Antibody Fv variants against a Micrococcales DUF2087 protein

The target was a DUF2087 domain-containing protein from Micrococcales, possibly a single domain of a longer chain. Its site combined helical surface, a loop of hydrophobic and acidic residues, and a strand leading into the C-terminal tail.

Target sequence: MSTAPAPRGPERFLRDGRLEQMPRRWDDKRAVVLLLASRVLVLDEPTSERVLTERLAAVTDDPVGLRRAMVDMGYVSRTRDGSEYWRTVVVEP

Starting Fv: VH: QVQLVQSGAEVKKPGSSVKVSCKASGGTFSDRAIHWVRQAPGQGLEWIGRISPIIDRTNYNQKFKGRATITADKSTSTAYMELSSLRSEDTAVYYCARALTYSIIPFGYWGQGTLVTVSS VL: QIQLTQSPSSLSASVGDRVTITCSASSSVYDIYWYQQKPGKAPKAWIYYASKLVSGVPSRFSGSGSGTDYTLTISSLQPEDFATYYCQQYYYNPLTFGGGTKVEIK

The two are predicted to dock like this:
């Protein structure tokens, strides 16, 4: 196993735990959005939109955009009224 | 403060079934997922599955698919785990657990454990 | 399924010793949790997000790591630290635990 200092996974797009710009490649986008969803939501545990937005603000300057991406990519589900969000099951990469 | 109180120890024969209960008090039962984890004597922890009543979802470790059934009764604030076709290797302490309230810490509350012994 | 390999499986150390326990994942994870379990008792949450102490955990405990390699360290072992420590990932189903590291006081 390599001990190389530069990461190869989606964490390479983060600076001090923050995503400053969304990657252009679709595969990289999906990977980094999944990583950040896993850091802000617990599996199958409903969380209010306010609390989720607070957690997202710690990892991005665009919390609304990232939240939308997480839902659109199927990593996060929500109630019809948008009051509660939760992380869904992910397939092993 | 949430307390998870489990049913008592059971001795079962191979091929039978066991149903362990986990009663929650001190908070709303429907707010949080309830997980089941077991520990064979001298062994580590093994996740069996979870039920999330609010989102009406149950998930199982595939190892137990077809043998484990996790249910909940909201009127009694009680979750259940039933394991069928018991074998000697199912001898273990069975725990229920849930996330700490208003936190991202999973498994912050644990029941006291229920010993299930499978022997002929 | 993500396999978590803890090392060592057991250790003996003297009061005051520095103890380090490792947890190695078969694939990259970011949500490593640590639990302490004393004999006859349910596990207790101890460390979350690899490095943050659960409220009430003594400051002699610390956690670190990223990707596949994580550690739990006790800077100056105390008699009450006799226990088994488990790592856990909460990122992929099925949720998995490490095999445990039993810490014994000489």
């Amino acid at each position: 196993m390599s001990t190389a200092p530069a990461p190869r996974g989606p964490e390479r797009f983060l600076r001090d735990g923050r995503l400053e710009q969304m990657p252009r490649r679709w595969d990289d986008k999906r990977a980094v959005v999944l990583l950040l969803a896993s850091r802000v939501l617990v599996l199958d545990e409903p969380t209010s939109e306010r609390v989720l937005t607070e957690r997202l603000a710690a990892v991005t300057d665009d919390p609304v955009g990232l939240r939308r991406a997480m839902v659109d990519m199927g990593y996060v589900s929500r109630t019809r009224d948008g009051s509660e969000y939760w992380r869904t099951v992910v397939v092993e990469p | 403060q949430v307390q998870l109180v489990q049913s008592g120890a059971e001795v079962k024969k191979p091929g039978s079934s066991v149903k362990v209960s986990c009663k929650a008090s001190g908070g709303t039962f429907s707010d949080r997922a309830i997980h089941w984890v077991r520990q064979a004597p001298g062994q580590g922890l093994e996740w069996i599955g979870r039920i999330s009543p609010i989102i009406d979802r149950t998930n199982y470790n595939q190892k137990f698919k077809g043998r484990a059934t996790i249910t909940a009764d909201k009127s009694t604030s009680t979750a259940y785990m039933e394991l069928s076709s018991l074998r000697s290797e199912d001898t273990a302490v069975y725990y229920c657990a849930r996330a700490l309230t208003y936190s991202i810490i999973p498994f912050g509350y644990w029941g006291q454990g229920t010993l299930v012994t499978v022997s002929s | 399924q993500i396999q978590l390999t803890q090392s060592p499986s057991s250790l003996s150390a003297s009061v005051g010793d520095r103890v380090t326990i490792t947890c190695s994942a078969s694939s990259s994870v970011y949500d490593i949790y640590w639990y302490q379990q004393k004999p006859g008792k349910a596990p207790k949450a101890w460390i979350y997000y690899a490095s943050k102490l659960v409220s009430g955990v003594p400051s002699r405990f610390s956690g670190s790591g990223s990707g596949t390699d994580y550690t739990l360290t006790i800077s100056s072992l105390q008699p009450e630290d006799f226990a088994t420590y488990y790592c856990q990932q909460y990122y992929y189903n099925p949720l998995t635990f490490g095999g445990g590291t039993k810490v014994e006081i000489k």

At the start, the heavy chain mainly met the target loop from V42 to P46, while light CDR-L3 reached L34 and S38 in a helix, V42 and L43 in the loop, R87 in the strand, and the tail. Nothing was measured: the structures were predicted, and every binding outcome was inferred from them.

Numbering is sequential along each chain. Antibody residues are marked heavy or light, and unmarked residues belong to the target. Each mutant was compared with the parent, meaning the best design up to that point.

1. Light Y to E at position 90, together with light L to W at position 95, came out far behind in the prediction. In the parent, light Y90 lay against V42 and L43 and made a backbone hydrogen bond to R87, while light L95 only grazed L43. The mutant could not be placed reliably on the target. Losing the ring or crowding L43 with tryptophan may have hurt, but the effects could not be separated.

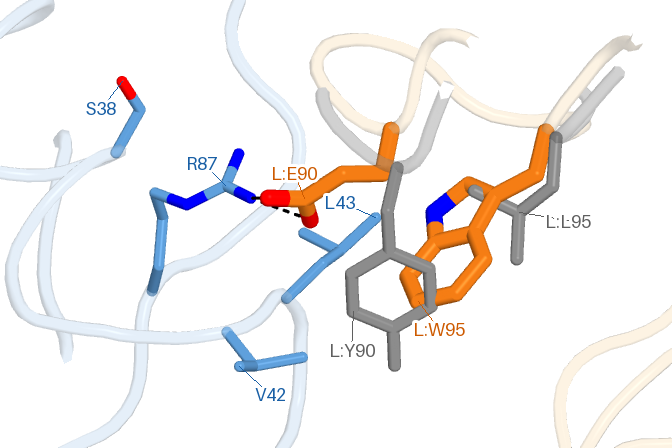
Light Y to E at position 90 and L to W at position 95 near S38, V42, L43 and R87, with old side chains gray, new ones orange and target residues blue. Each close-up shows one of several predicted models, with close polar atoms joined by dashes; the text goes by what most predictions agree on, which may be fewer bonds.

2. With light Y to I at position 49 and light Y to D at position 90, the Fv was predicted to bind better. Light I49 rested against R39, replacing the tyrosine's hydrogen bond to that residue's backbone. Light D90 gave up the ring's contacts with V42 and L43, kept the backbone bond to R87 and added a salt bridge to it. Elsewhere, heavy A99 met E45, and light Y91 lost its backbone bond to R87. The charge pairing plausibly helped, though this mutant isolated neither replacement. Both were carried forward.

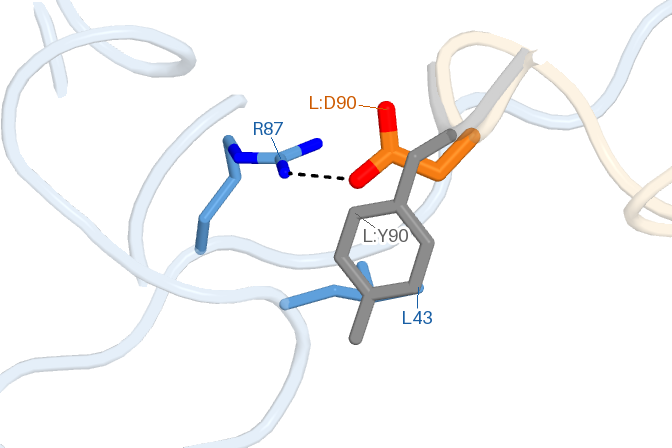
Light Y to D at position 90 beside L43 and R87, with the old binder laid onto the new pose.

3. The predicted effect of heavy S to R at position 52 was negative. The serine had hydrogen-bonded to the backbone of D44, whereas arginine leaned on D44 and W86. Heavy I54 lost contact with P46, and heavy I55 with D44 and P46, suggesting that the long side chain disturbed the fit of CDR-H2.

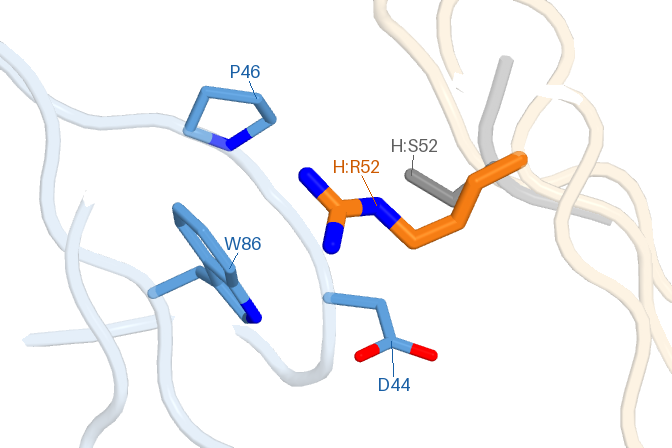
Heavy S to R at position 52, with D44, P46 and W86.

4. Heavy I to T at position 104 was predicted to bind far worse. This CDR-H3 isoleucine had nestled among R39, V40, V42 and R55, and threonine retained only V40 and R55. A smaller, more polar side chain probably covered the valines and arginine stems poorly. A new salt bridge from heavy R57 to D44 did not compensate.

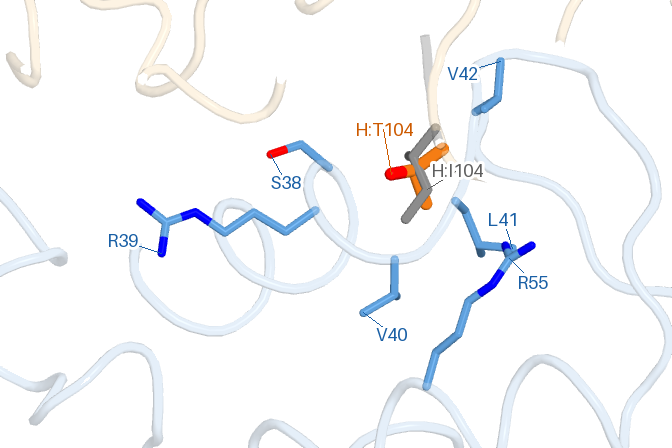
Heavy I to T at position 104, with S38 through V42 and R55.

5. A mutant combining heavy R to Y at position 32 with heavy T to S at position 101 came out behind in the prediction. Heavy Y32 still touched E45 but lacked the arginine's hydrogen bond to the P46 backbone. Heavy T101 had bonded to R55 through its backbone, while the serine made no lasting contact. Either loss could have mattered.

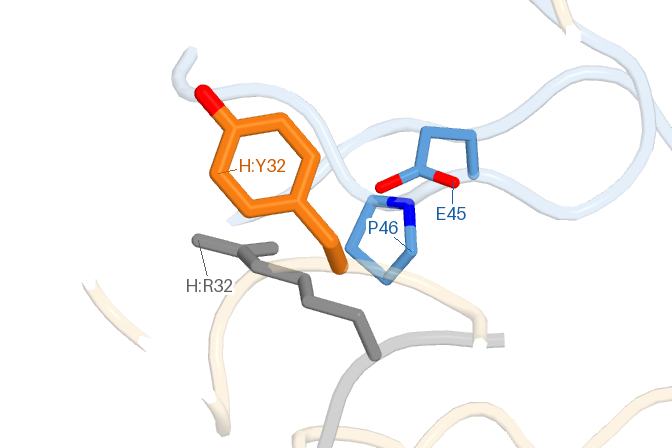
Heavy R to Y at position 32, next to E45 and P46.

6. Made alone, heavy R to Y at position 32 also had a negative predicted effect. The bond to the P46 backbone again disappeared, and in both mutants heavy I55 parted from D44 and heavy A99 from E45. Tyrosine was therefore enough to set the design back, perhaps because its rigid ring could not position a hydrogen-bond donor as the flexible arginine did.

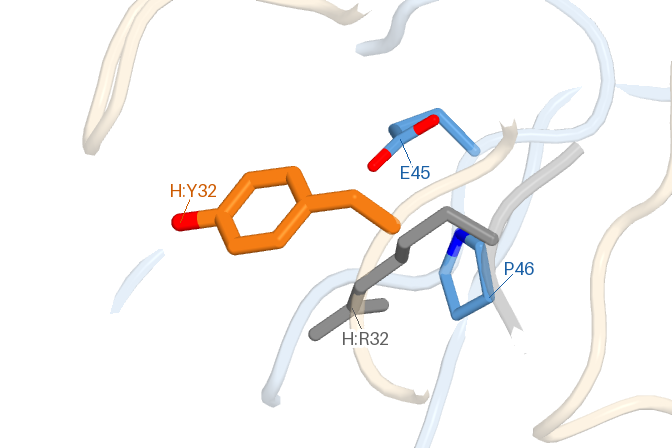
E45 and P46 beside the replacement of heavy R by Y at position 32.

7. Light Y to F at position 92 came out about level in the prediction, and the parent was retained. The ring stayed against V90 in the tail but no longer reached E92. The hydroxyl and that contact appeared to contribute little.

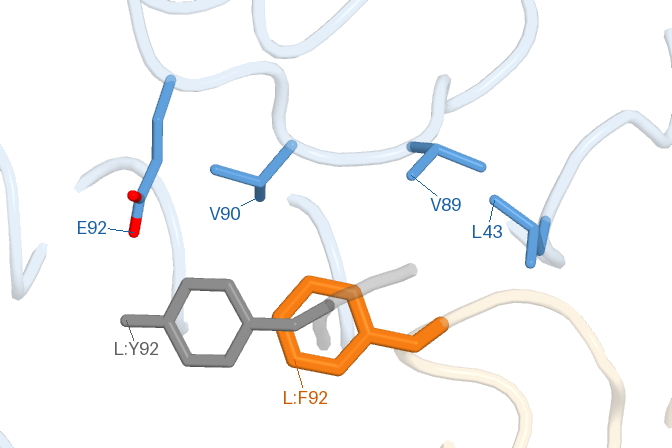
Light Y to F at position 92, with L43, V89, V90 and E92.

8. Replacing heavy I with T at position 55 had a strongly negative predicted effect. The isoleucine had sat against D44, P46 and W86, and no dependable binding pose emerged for the mutant. The proline and tryptophan rings offered a nonpolar surface that probably suited isoleucine better than the shorter, polar threonine.

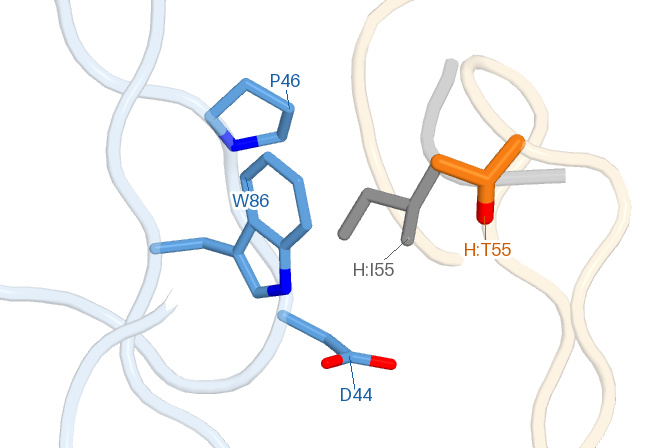
Heavy I to T at position 55 near D44, P46 and W86, with the mutant laid onto the parent's pose.

9. Heavy A to S at position 33 left predicted binding essentially unchanged and was not kept. Alanine had bonded to E45 through its backbone. Serine formed hydrogen bonds to E45 and the D44 backbone, while heavy R32 lost its contact with E45. The added bonding may have been offset by that loss, or by the cost of removing water from the hydroxyl.

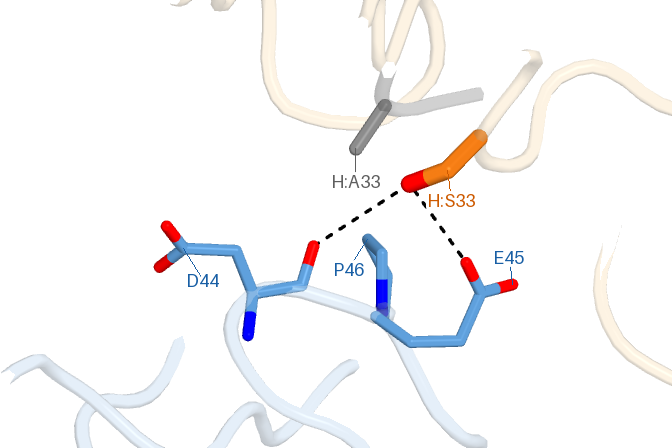
Heavy A to S at position 33, alongside D44, E45 and P46.

10. Heavy R to Y at position 32, paired with light Y to N at position 91, fell far behind in the prediction. In the parent, heavy R32 had engaged E45 and P46, and light Y91 had touched L34 and shared a backbone hydrogen bond with V90. The mutant's placement was too uncertain to interpret. Since the heavy replacement alone had done less harm, asparagine probably added to the damage, perhaps as a poor partner for the nonpolar L34.

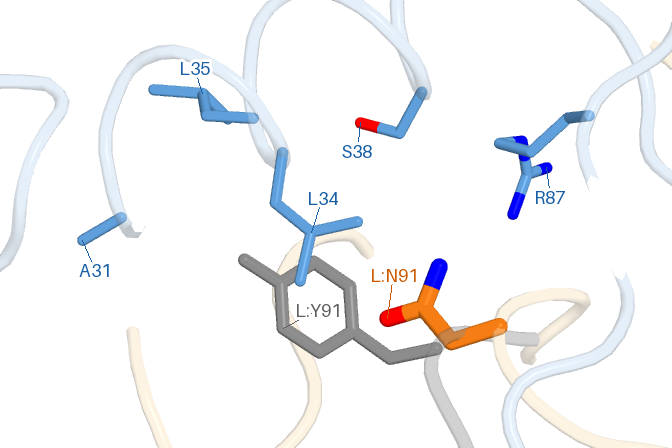
Light Y to N at position 91, with A31, L34, L35, S38 and R87.

11. Heavy A to V at position 99 came out ahead in the prediction and became part of the parent. Alanine had contacted V42 and E45, whereas valine contacted only E45. Light D90 gained a hydrogen bond to the L43 backbone, and light I49 lost touch with R39. These contacts did not clearly explain the gain, although the branched side chain may have steadied CDR-H3.

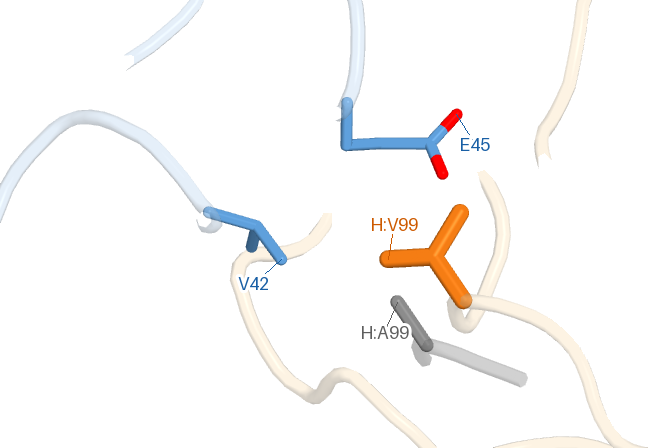
Heavy A to V at position 99, near V42 and E45.

12. The mutant with light D to Y at position 90, restoring the starting residue, was predicted to bind worse. Tyrosine recovered the contacts with V42 and L43 and kept the backbone bond to R87, but the salt bridge to R87 and the hydrogen bond to the L43 backbone were lost. This single replacement supported the inference that aspartate's polar interactions were worth more here than aromatic contact.

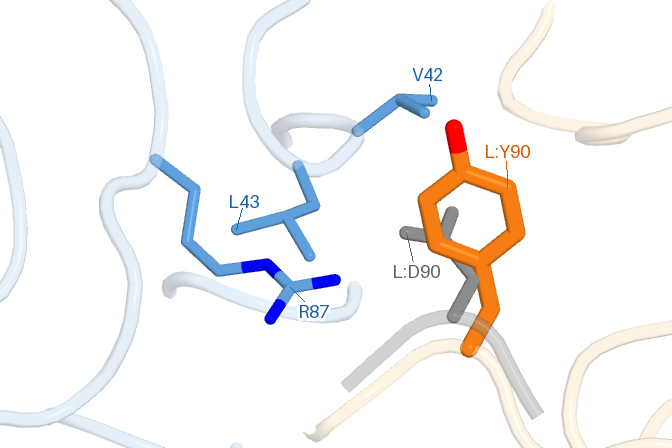
Light D to Y at position 90, with V42, L43 and R87.

13. For heavy R to V at position 50 with heavy I to W at position 104, the predicted effect was strongly negative. Heavy V50 still touched D44 but could not reproduce the arginine's salt bridge. Heavy W104 kept R55 and lost V40 and V42, as though too bulky to settle against them. New contacts elsewhere, including a hydrogen bond from heavy N59 to D44, did not make up the difference. Each replacement's share remained unknown.

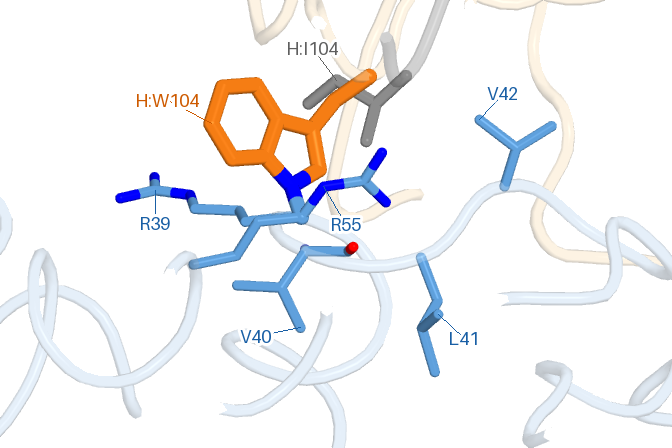
Heavy I to W at position 104, with R39 through V42 and R55.

14. With heavy P to L at position 106, the Fv was predicted to bind far worse. The proline had only brushed V42, yet the mutant yielded no trustworthy pose. So slight a contact did not explain the result. Proline's restricted backbone may have held CDR-H3 in shape, or leucine may have lacked room.

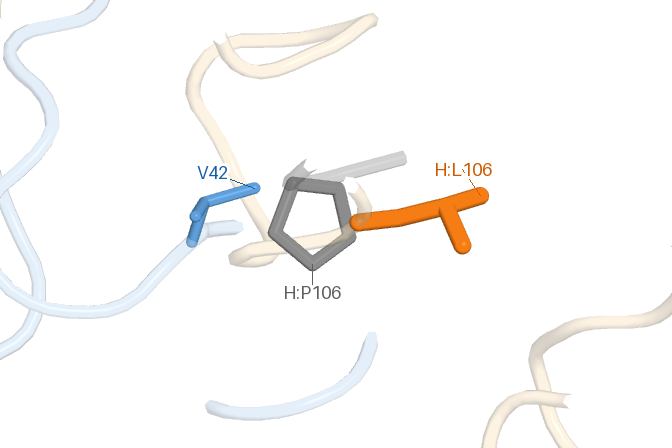
Heavy P to L at position 106 beside V42, with the mutant laid onto the parent's pose.

15. The predicted effect of light Y to L at position 91 was positive, and the replacement was kept. Leucine preserved the contact with L34, dropped S38 and made a backbone hydrogen bond to R87. Light Y92 gained V91, while light D90 lost its bond to the L43 backbone. A compact hydrophobic side chain may have let CDR-L3 sit better along the strand while still covering L34, a role less suited to the asparagine tried earlier.

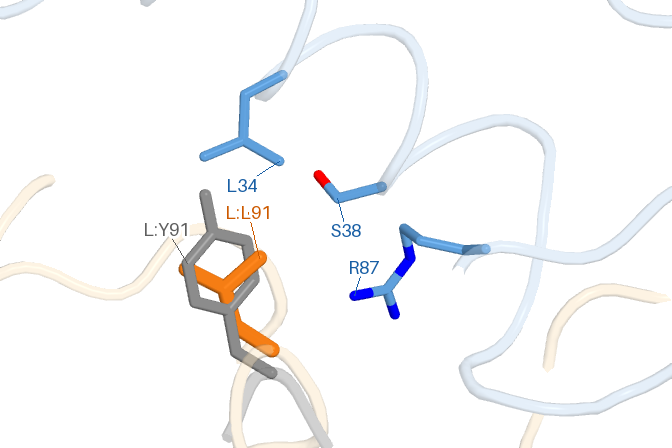
Light Y to L at position 91, near L34, S38 and R87.

16. Light P to L at position 94 came out behind in the prediction. Proline had made only marginal contact with V91, and leucine found no consistent partner. Light Y92 lost V91, although contacts appeared elsewhere with V42, L43 and E92. An altered CDR-L3 shape was a plausible cause, but the contacts did not establish it.

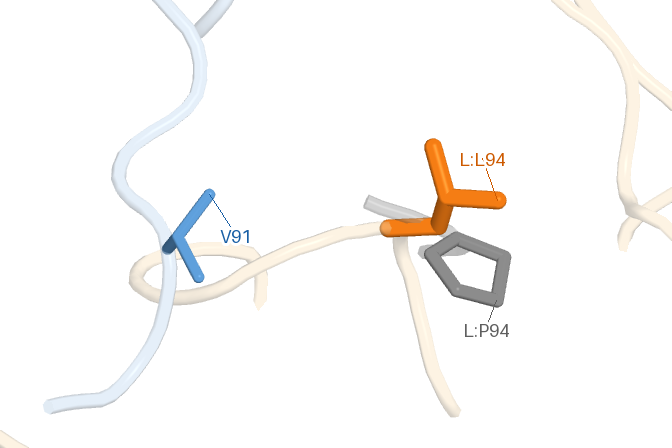
Light P to L at position 94, beside V91.

The best design overall was mutant 15, which was predicted to bind far better than the start and had a confidently modelled interface. It carried heavy A to V at position 99, light Y to I at position 49, light Y to D at position 90 and light Y to L at position 91.

Final Fv: VH: QVQLVQSGAEVKKPGSSVKVSCKASGGTFSDRAIHWVRQAPGQGLEWIGRISPIIDRTNYNQKFKGRATITADKSTSTAYMELSSLRSEDTAVYYCARVLTYSIIPFGYWGQGTLVTVSS VL: QIQLTQSPSSLSASVGDRVTITCSASSSVYDIYWYQQKPGKAPKAWIYIASKLVSGVPSRFSGSGSGTDYTLTISSLQPEDFATYYCQQDLYNPLTFGGGTKVEIK

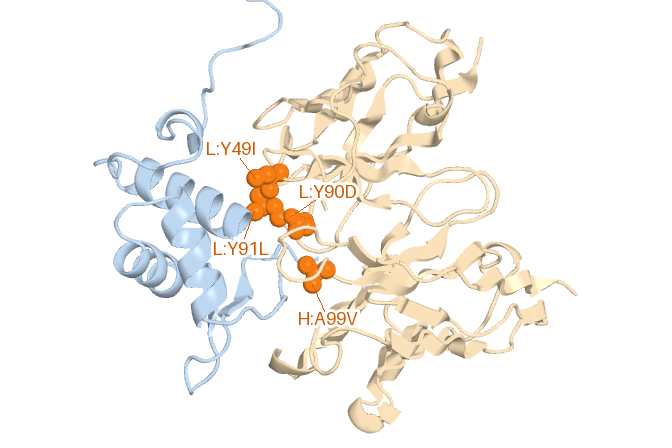
The whole final complex, with the target pale blue, the binder pale orange and side chains that differ from the start as orange spheres.

At the target's acidic loop, the predictions favored arginine at heavy 32 and a small hydrogen-bonding serine at heavy 52, both engaging the target backbone. Heavy R50 supplied a salt bridge to D44, though it was never changed alone. At R87 they favored a short acidic side chain, light D90, over tyrosine. Glutamate there was tried only alongside another replacement and could not be judged separately.

Around these polar anchors, the predictions favored branched hydrophobic residues: heavy I55 against W86, heavy I104 against V40 and V42, light L91 against L34, and valine at heavy 99. Light 92 accepted tyrosine or phenylalanine and heavy 33 alanine or serine, while the separate value of light I49 remained unknown. They disfavored threonine at heavy 55 or 104, arginine at heavy 52, tyrosine at heavy 32, and leucine in place of heavy P106 or light P94, even though those prolines made little direct contact with the target.